Scientist: What surface does the binder cover on this target, a CoA-binding domain-containing protein from Dekkera bruxellensis?

Colleague: A largely hydrophobic patch formed by helices, a strand and nearby loops, with polar groups around it. All structures and binding outcomes here are computed, not measured.

Scientist: The target sequence is MPEAASLFFSRGRHYFVLGASSKEDKFGHKVLHWYIEQELPATPINPNATSKICGLPPADSLVSALTSFSDSQHSSISLSVVTPPDISYQEIKKAADSNKIFKIKSIWFQPGSYDDKVIDLCNSLGYSEDNKNLIYKGGVHFKIRSESKRLI

The starting binder is QSSFSSESSSSRRLEKQLEIFEKVLDEFRKDKKFSEEDESLAYMNMMSFYARRGFKLISAEELKELLEDYLDQ

Modelled complex:
Amino acid sequence: MPEAASLFFSRGRHYFVLGASSKEDKFGHKVLHWYIEQELPATPINPNATSKICGLPPADSLVSALTSFSDSQHSSISLSVVTPPDISYQEIKKAADSNKIFKIKSIWFQPGSYDDKVIDLCNSLGYSEDNKNLIYKGGVHFKIRSESKRLI
Amino acid sequence: QSSFSSESSSSRRLEKQLEIFEKVLDEFRKDKKFSEEDESLAYMNMMSFYARRGFKLISAEELKELLEDYLDQ
């Protein structure tokens, strides 16, 4: 778990926030705002955005963000996921089917953004806790100490 | 040293810090203001802080200040 977070925040990473929102009461807004406050380079991904989100130009989809990044930047991305599980699955599946998933070096799922289908898909693509490139459930230490009360 | 090749020393410091973090979180949980989303973001913030600072220990008071700054945003 600590190794997974260290890999996620490796030097030279660019960050994608899948499910970023301009609505201040949404968690996707809080997560994107956090990246901005940390001065970490981030791209918001939201298919419904018609203007900048927190002053950043959004991408329509994960595939679109990956395509644009591939053409002009290093291919080292850490992905924060804040979409509902069905959307998380669809976006990752499309990126995998387009042969662009390899640019994503780490994935961090926020609460409510995954289910068993999403995790199984990620495992099939080489993302796992053992590979230190997949983070969900708030971390191993919280899981080990509070299996029934993980995040109370 | 690289963050991955000096694992035993770095792991011990990080484990101590996670213990402090969990105690601080327990205090915040007693307020019942702390959502699962707030805890997840606080955890991500702490982990980024350690990843970028080379896993130096901070006091419980410093950690409380960092968490409060996040929750007040």
């Amino acid at each position: 778990m600590p190794e997974a977070a260290s890999l996620f925040f490796s030097r030279g990473r660019h960050y994608f926030v899948l499910g970023a929102s301009s609505k201040e009461d949404k968690f996707g807004h809080k997560v994107l705002h956090w990246y901005i406050e940390q001065e970490l380079p981030a791209t918001p991904i939201n298919p419904n955005a018609t203007s900048k989100i927190c002053g950043l130009p959004p991408a329509d989809s994960l595939v679109s963000a990956l395509t644009s990044f591939s053409d002009s930047q290093h291919s080292s991305i850490s992905l924060s996921v804040v979409t509902p599980p069905d959307i998380s699955y669809q976006e990752i599946k499309k990126a995998a089917d387009s042969n662009k998933i390899f640019k994503i070096k780490s994935i961090w799922f926020q609460p409510g953004s995954y289910d068993d289908k999403v995790i199984d898909l990620c495992n099939s693509l080489g993302y796992s806790e053992d590979n230190k490139n997949l983070i969900y459930k708030g971390g191993v230490h919280f899981k080990i100490r509070s299996e029934s009360k993980r995040l109370i | 040293q690289s963050s991955f090749s000096s694992e035993s020393s770095s792991s011990r410091r990080l484990e101590k810090q996670l213990e402090i973090f969990e105690k601080v979180l327990d205090e915040f949980r007693k307020d019942k203001k702390f959502s699962e989303e707030d805890e997840s973001l606080a955890y991500m913030n702490m982990m980024s802080f350690y990843a970028r600072r080379g896993f130096k220990l901070i006091s419980a008071e410093e950690l409380k200040e960092l968490l409060e700054d996040y929750l007040d945003q």

How does it sit?

Colleague: Its second helix runs across the target's F27, W34, F9 and W108, while its first meets the target's P2 and F142. Each candidate mutates the template, the best binder so far.

Scientist: Take N45T+Y70F. The binder's N45 hydrogen-bonds to the target's W34 and rests against it, while Y70, in the third helix, has no stable contact.

Colleague: This ranks better and becomes the template. The binder repositions, T45 keeps the hydrogen bond, and F70 meets W34. Losing the hydroxyl may help the ring settle there, but either mutation could be responsible.

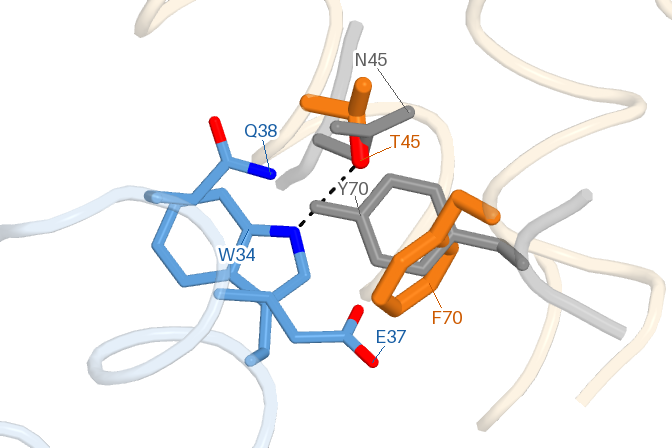
Y70F and N45T near the target's W34, E37 and Q38, with old side chains gray, new ones orange and target residues blue. Here and below, any dashes link polar atoms that lie close in one sampled model; only those that persist from model to model count as bonds in the text.

Scientist: What about E22R+E37D? E22 lies against the target's F142, and E37 against its F27.

Colleague: Predicted affinity is lower, so the template stays. D37 still reaches F27, but R22 loses its contact, perhaps because arginine is a poor match near the target's positive K143 and R145.

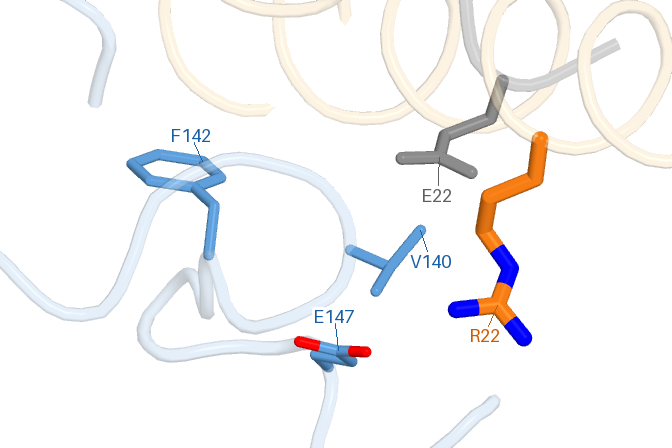
E22R with the target's V140, F142 and E147.

Scientist: And S40Q+M44Q? S40 hydrogen-bonds to the target's Q110 and touches P111; M44 nestles among its W34, Y35 and W108.

Colleague: That candidate ranks far worse. Q40 bonds to the target's G139 backbone instead, while Q44 bonds to Q110 and loses Y35. New hydrogen bonds probably cannot repay the cost of burying an amide among aromatic rings.

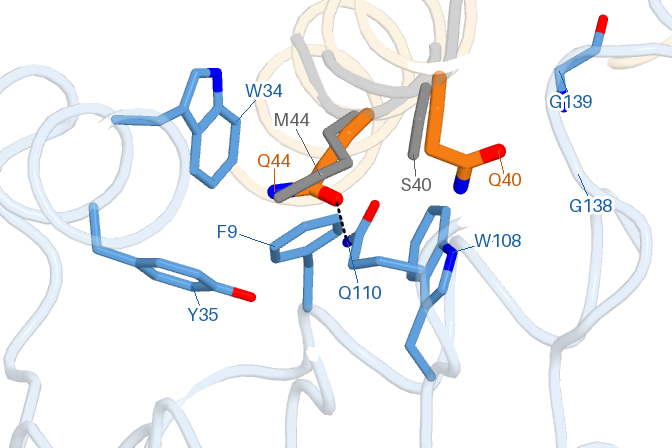
M44Q and S40Q amid the target's F9, W34, Y35, W108, Q110 and G139.

Scientist: How does L18V+F49R fare? L18 contacts the target's P2 and F142, and F49 grazes its Q38.

Colleague: The ranking is essentially unchanged, and neither is kept. V18 holds P2, and R49 has no lasting partner. The binder's Y43 picks up F142, possibly making up for valine's shorter reach.

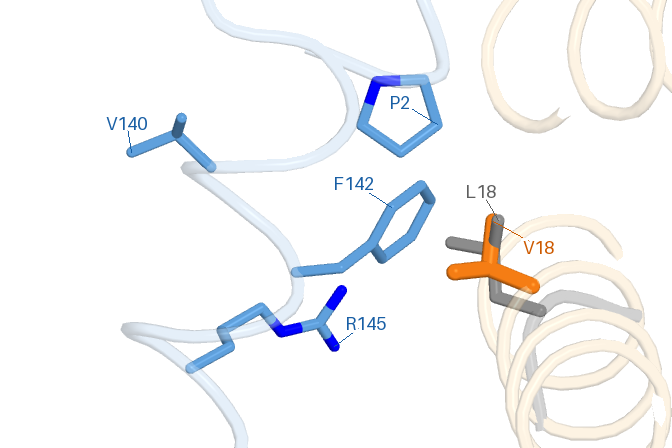
L18V beside the target's P2, V140, F142 and R145.

Scientist: E22D+E37K changes the glutamates that touch the target's F142 and F27. What happens?

Colleague: The predicted effect is neutral, so the template stands. D22 loses F142, but K37 spans F27 and P111, and the binder's D38 forms a salt bridge with the target's K30. Gains and losses may cancel.

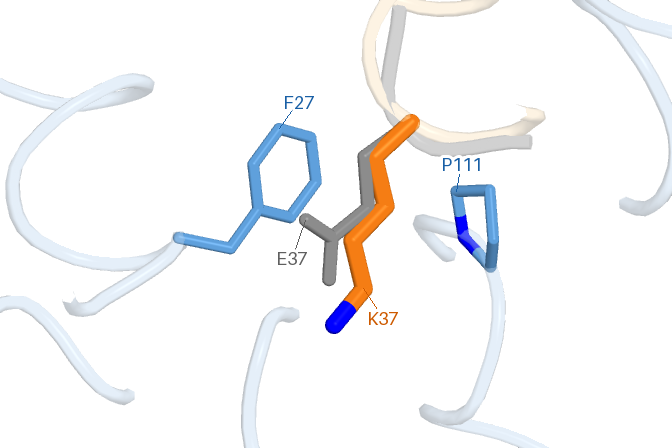
E37K with the target's F27 and P111.

Scientist: Consider E15Q+A51K. E15 has no regular partner, and A51 sits against the target's S6.

Colleague: Predicted affinity is much lower. Q15 skims the target's P2 and E3, and K51 bonds to its Q38 backbone. The binder moves, with L14, L41 and M44 losing the target's P2, W34 and Y35, respectively. Lysine may be too large for alanine's space.

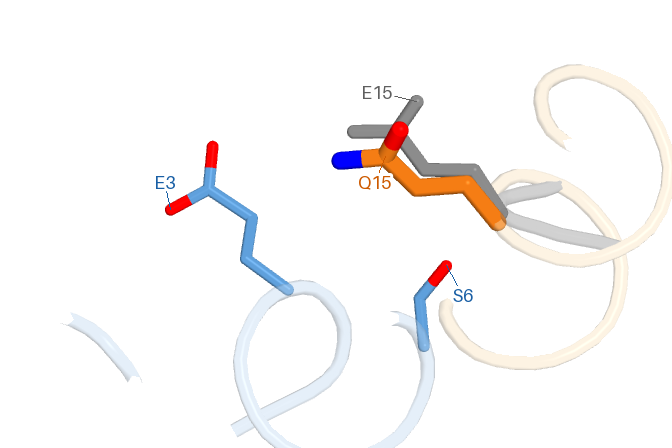
E15Q near the target's E3 and S6, with the old binder overlaid on the new pose.

Scientist: What of E37D+A51G, where the old residues touch the target's F27 and S6?

Colleague: It ranks worse. D37 retains F27, but G51 hardly reaches S6. Glycine removes a methyl group, and both replacements favor helices less than the originals, which could explain the decline.

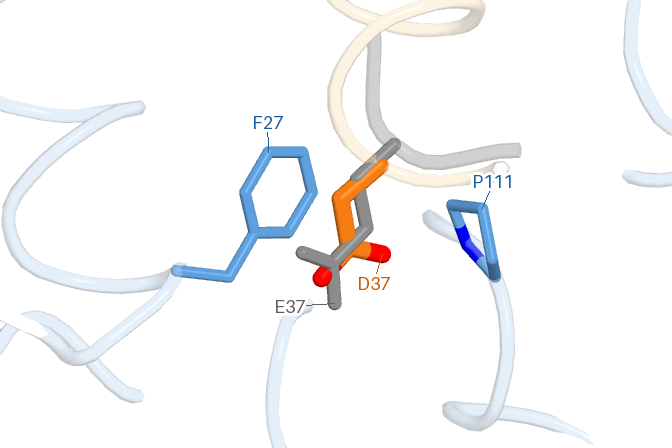
E37D beside the target's F27 and P111.

Scientist: Now L18V+E22Y. Both old residues contact the target's F142, and L18 also meets P2.

Colleague: The predicted effect is positive, making this the template. V18 keeps both contacts, while Y22 hydrogen-bonds to the target's backbone at G139 and V140 and leans on K143. Since L18V appeared in a neutral candidate, tyrosine is the likelier contributor, offering that loop both a ring and a hydroxyl.

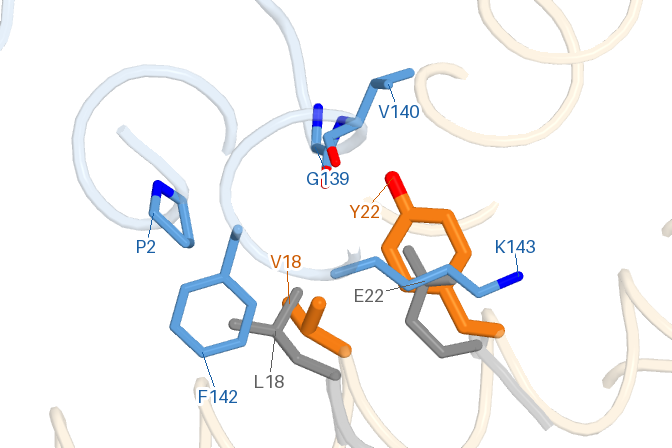
E22Y and L18V with the target's P2, G139, V140, F142 and K143.

Scientist: How about E37V+Q73Y? E37 rests on the target's F27, and the terminal Q73 brushes its H33.

Colleague: This ranks much worse. V37 touches F27 and K30, Y73 finds no partner, and the binder's L41 loses F27. A branched valine may disturb the helix's fit over that ring.

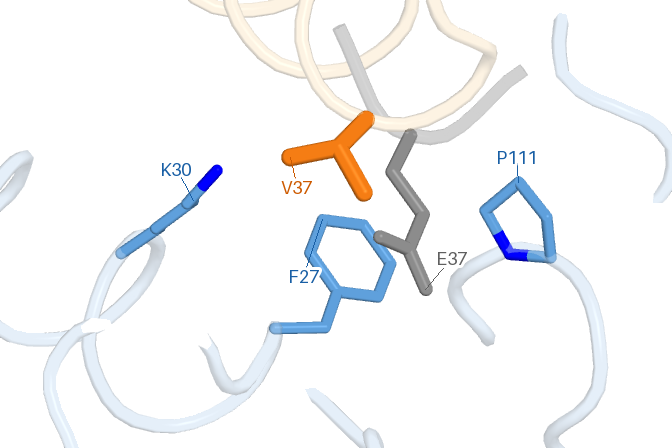
E37V among the target's F27, K30 and P111.

Scientist: And L14N+Y43K? L14 covers the target's P2 and E3, and Y43 its A5, W108 and G139.

Colleague: Predicted affinity is lower. N14 disengages, K43 contacts the target's G138 and bonds to its backbone, and the binder settles differently. Both mutations put polar groups on greasy surface, which probably costs packing.

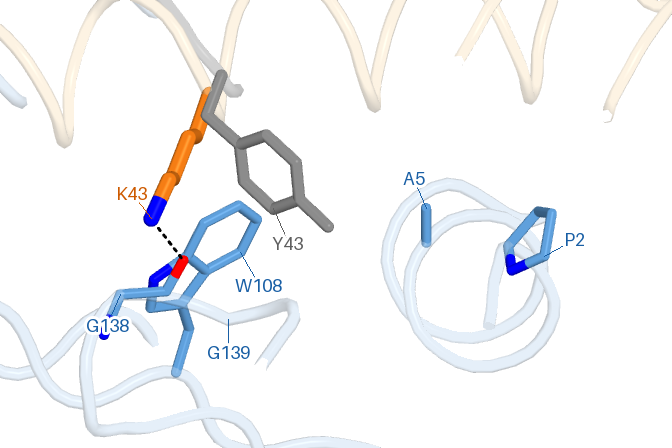
Y43K with the target's P2, A5, W108, G138 and G139.

Scientist: In E15L+E37S, E15 starts without a firm contact and E37 with the target's F27. The result?

Colleague: A negative predicted effect. L15 only grazes the target's P2, and S37 still meets F27. The contacts explain little, though serine offers that ring less surface.

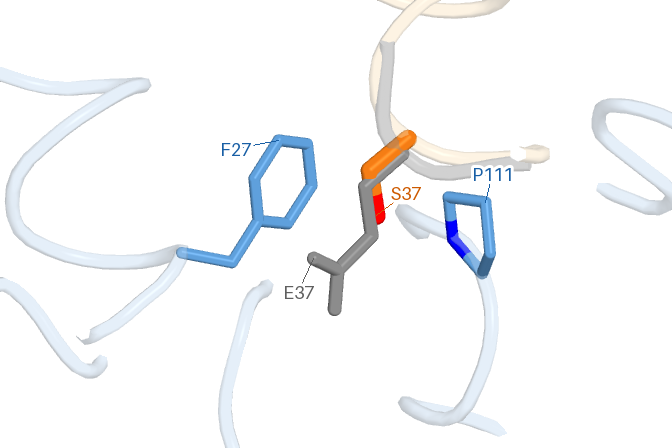
E37S near the target's F27 and P111.

Scientist: What does S40R+F70L do? S40 bonds to the target's Q110 beside P111, and F70 touches its W34.

Colleague: It ranks far worse. R40 keeps serine's partners and adds the target's F27, but the binder's E36 loses P111 and L70 leaves W34. Crowding by arginine, loss of the ring contact, or both may be responsible.

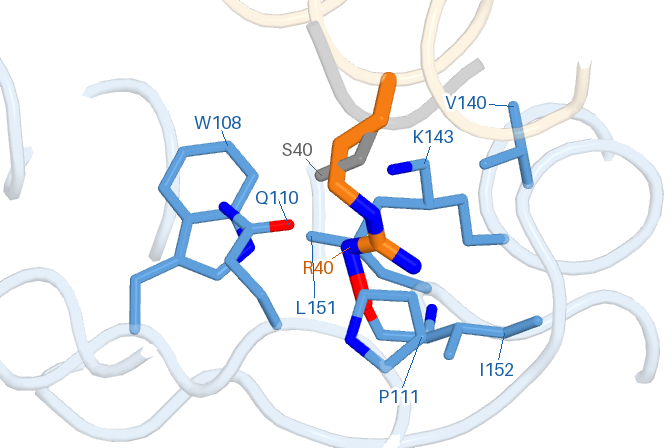
S40R with the target's W108, Q110, P111, V140 and K143.

Scientist: Take E37D+F70Y, at the contacts with the target's F27 and W34.

Colleague: Predicted affinity is far lower. Both contacts survive, so they don't explain it. Restoring the hydroxyl may be costly beside W34, but every candidate with D37 so far has also ranked worse.

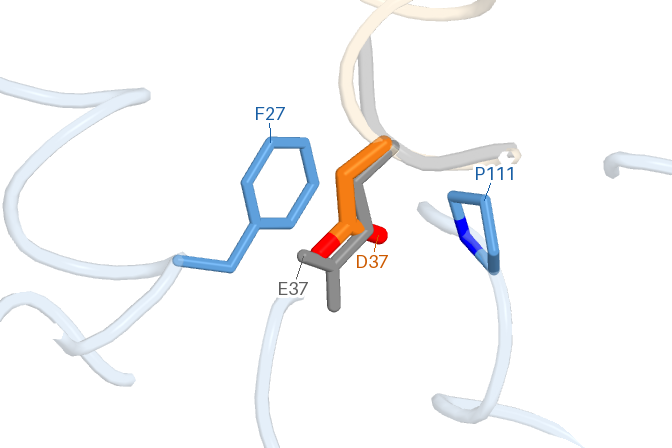
E37D alongside the target's F27 and P111.

Scientist: Next is V18T+S48A. V18 touches the target's P2 and F142, and S48 its F9 and W34.

Colleague: The candidate ranks worse. A48 keeps serine's neighbors, but T18 trades its partners for the target's I144 as the binder rearranges. Swapping valine's methyl for a hydroxyl probably suits that nonpolar spot poorly.

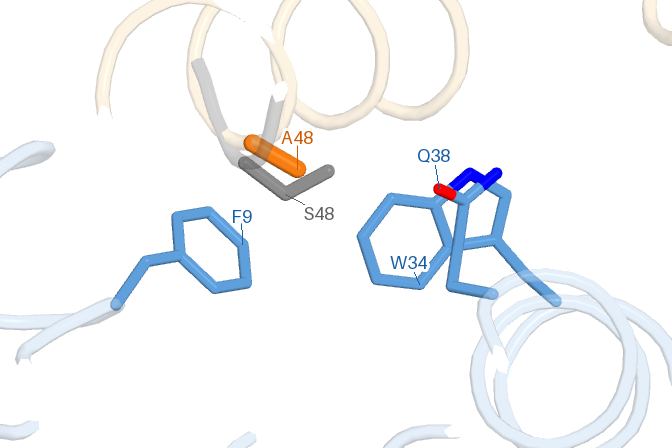
S48A with the target's F9, W34 and Q38.

Scientist: And R29M+R52E? R29, in a binder loop, is near the target's similarly charged K143, while R52 lightly contacts its Q38.

Colleague: The predicted effect is negative. Neither new residue holds a contact. Any relief from repulsion seems outweighed, perhaps because E52 cannot donate a hydrogen bond and brings negative charge toward the target's E39.

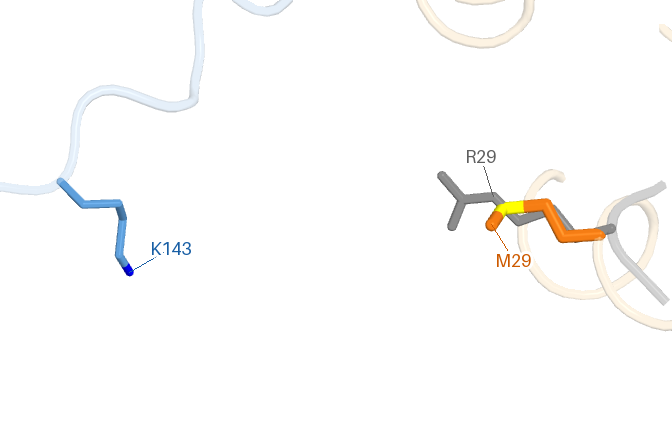
R29M near the target's K143.

Scientist: What about R29Y+F70M, again with R29 near the target's K143 and F70 against its W34?

Colleague: It ranks about level, and the template stays. Y29 has no partner, M70 just brushes W34, and the binder's E39 gains the target's F142. That contact or reduced repulsion might offset the lost ring.

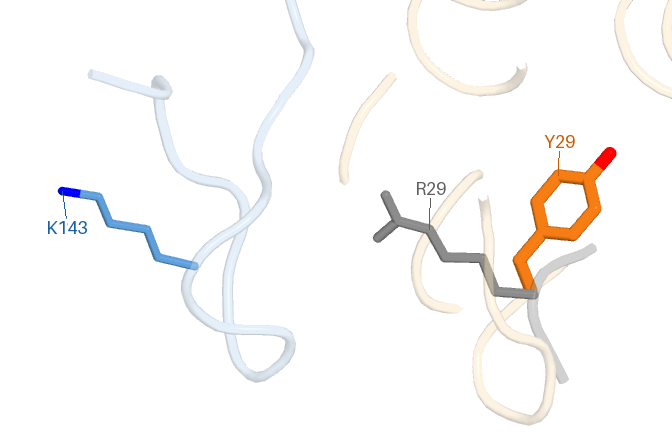
R29Y beside the target's K143.

Scientist: Consider R12E+S48V. R12 makes no sustained contact, and S48 lies against the target's F9 and W34.

Colleague: Predicted affinity is higher, and this becomes the template. E12 stays unengaged, while V48 meets the same rings. Valine plausibly fills that hydrophobic space better, though the charge reversal could contribute too.

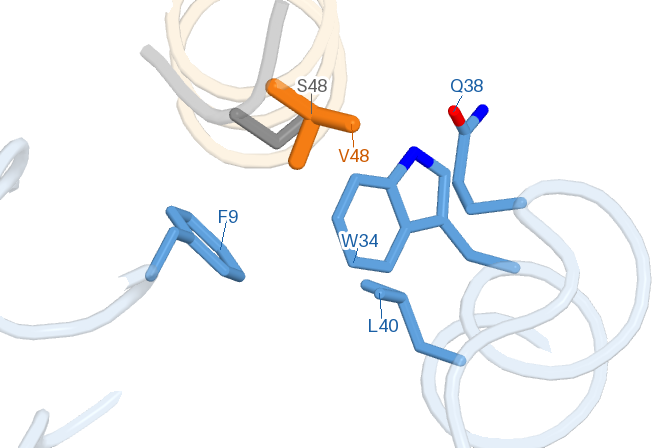
S48V among the target's F9, W34, Q38 and L40.

Scientist: How does E36M+V48W compare? E36 touches the target's P111, and V48 its F9 and W34.

Colleague: It ranks worse. M36 keeps P111, and W48 spreads onto the target's Q38 and L40, but the binder's R52 loses its hydrogen bond to the Q38 backbone. Tryptophan may be crowding it out.

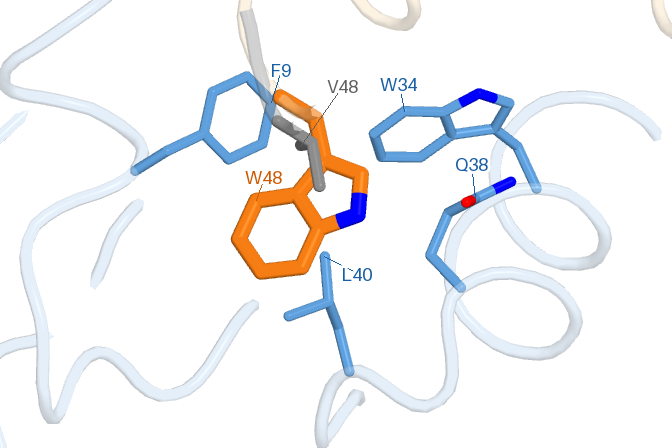
V48W with the target's F9, W34, Q38 and L40.

Scientist: And V48A+R52Q? V48 sits against the target's F9 and W34, and R52 bonds to its Q38 backbone.

Colleague: Here the predicted effect is negative. The binder shifts, A48 still meets both rings, and Q52 loses the bond, only grazing the target's L40. Alanine probably underfills the space, and glutamine may lack arginine's reach.

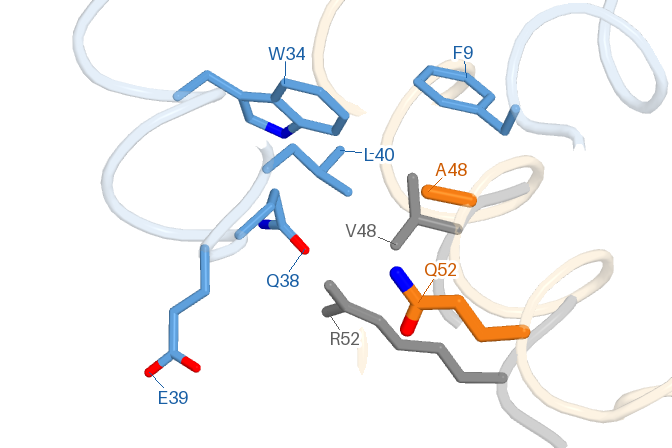
V48A and R52Q near the target's F9, W34, Q38, E39 and L40.

Scientist: Which design comes out best overall?

Colleague: The one carrying R12E+L18V+E22Y+N45T+S48V+Y70F, which ranks far better than the start and has a confidently predicted interface. Its sequence is QSSFSSESSSSERLEKQVEIFYKVLDEFRKDKKFSEEDESLAYMTMMVFYARRGFKLISAEELKELLEDFLDQ

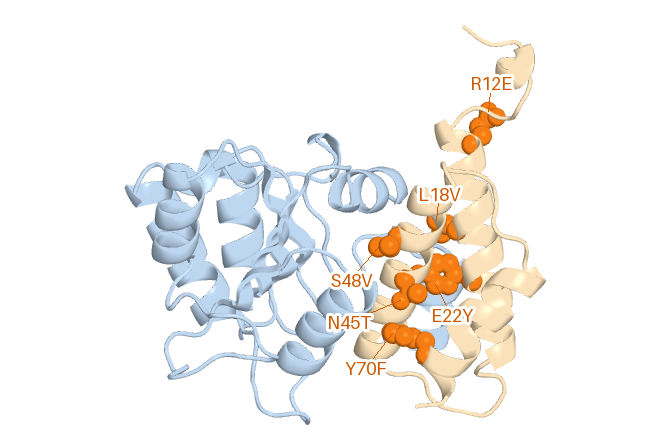
The final complex, with the target pale blue, the binder pale orange and side chains that differ from the start as orange spheres.

Scientist: So what does this target want from a binder?

Colleague: The predictions favor a hydrophobic second helix, with L41, Y43, M44, M47 and V48 covering the target's aromatic patch around F9, F27, W34 and W108. Position 48 seems to need a medium nonpolar side chain, and 40 and 51 small ones. The binder's S40, T45 and R52 hydrogen-bond to the target's Q110, W34 and Q38 backbone, respectively. At 37, long glutamate or lysine appears to suit the target's F27.

On the flanks, the binder's L14 and V18 cover the target's P2, F70 meets its W34, and Y22 ends up against its F142 and R145. Because mutations came in pairs, individual preferences remain inferences, but the predictions argue against polar replacements at 14, 18, 43 and 44, bulk at 40, 48 and 51, short side chains at 37, and giving up R52.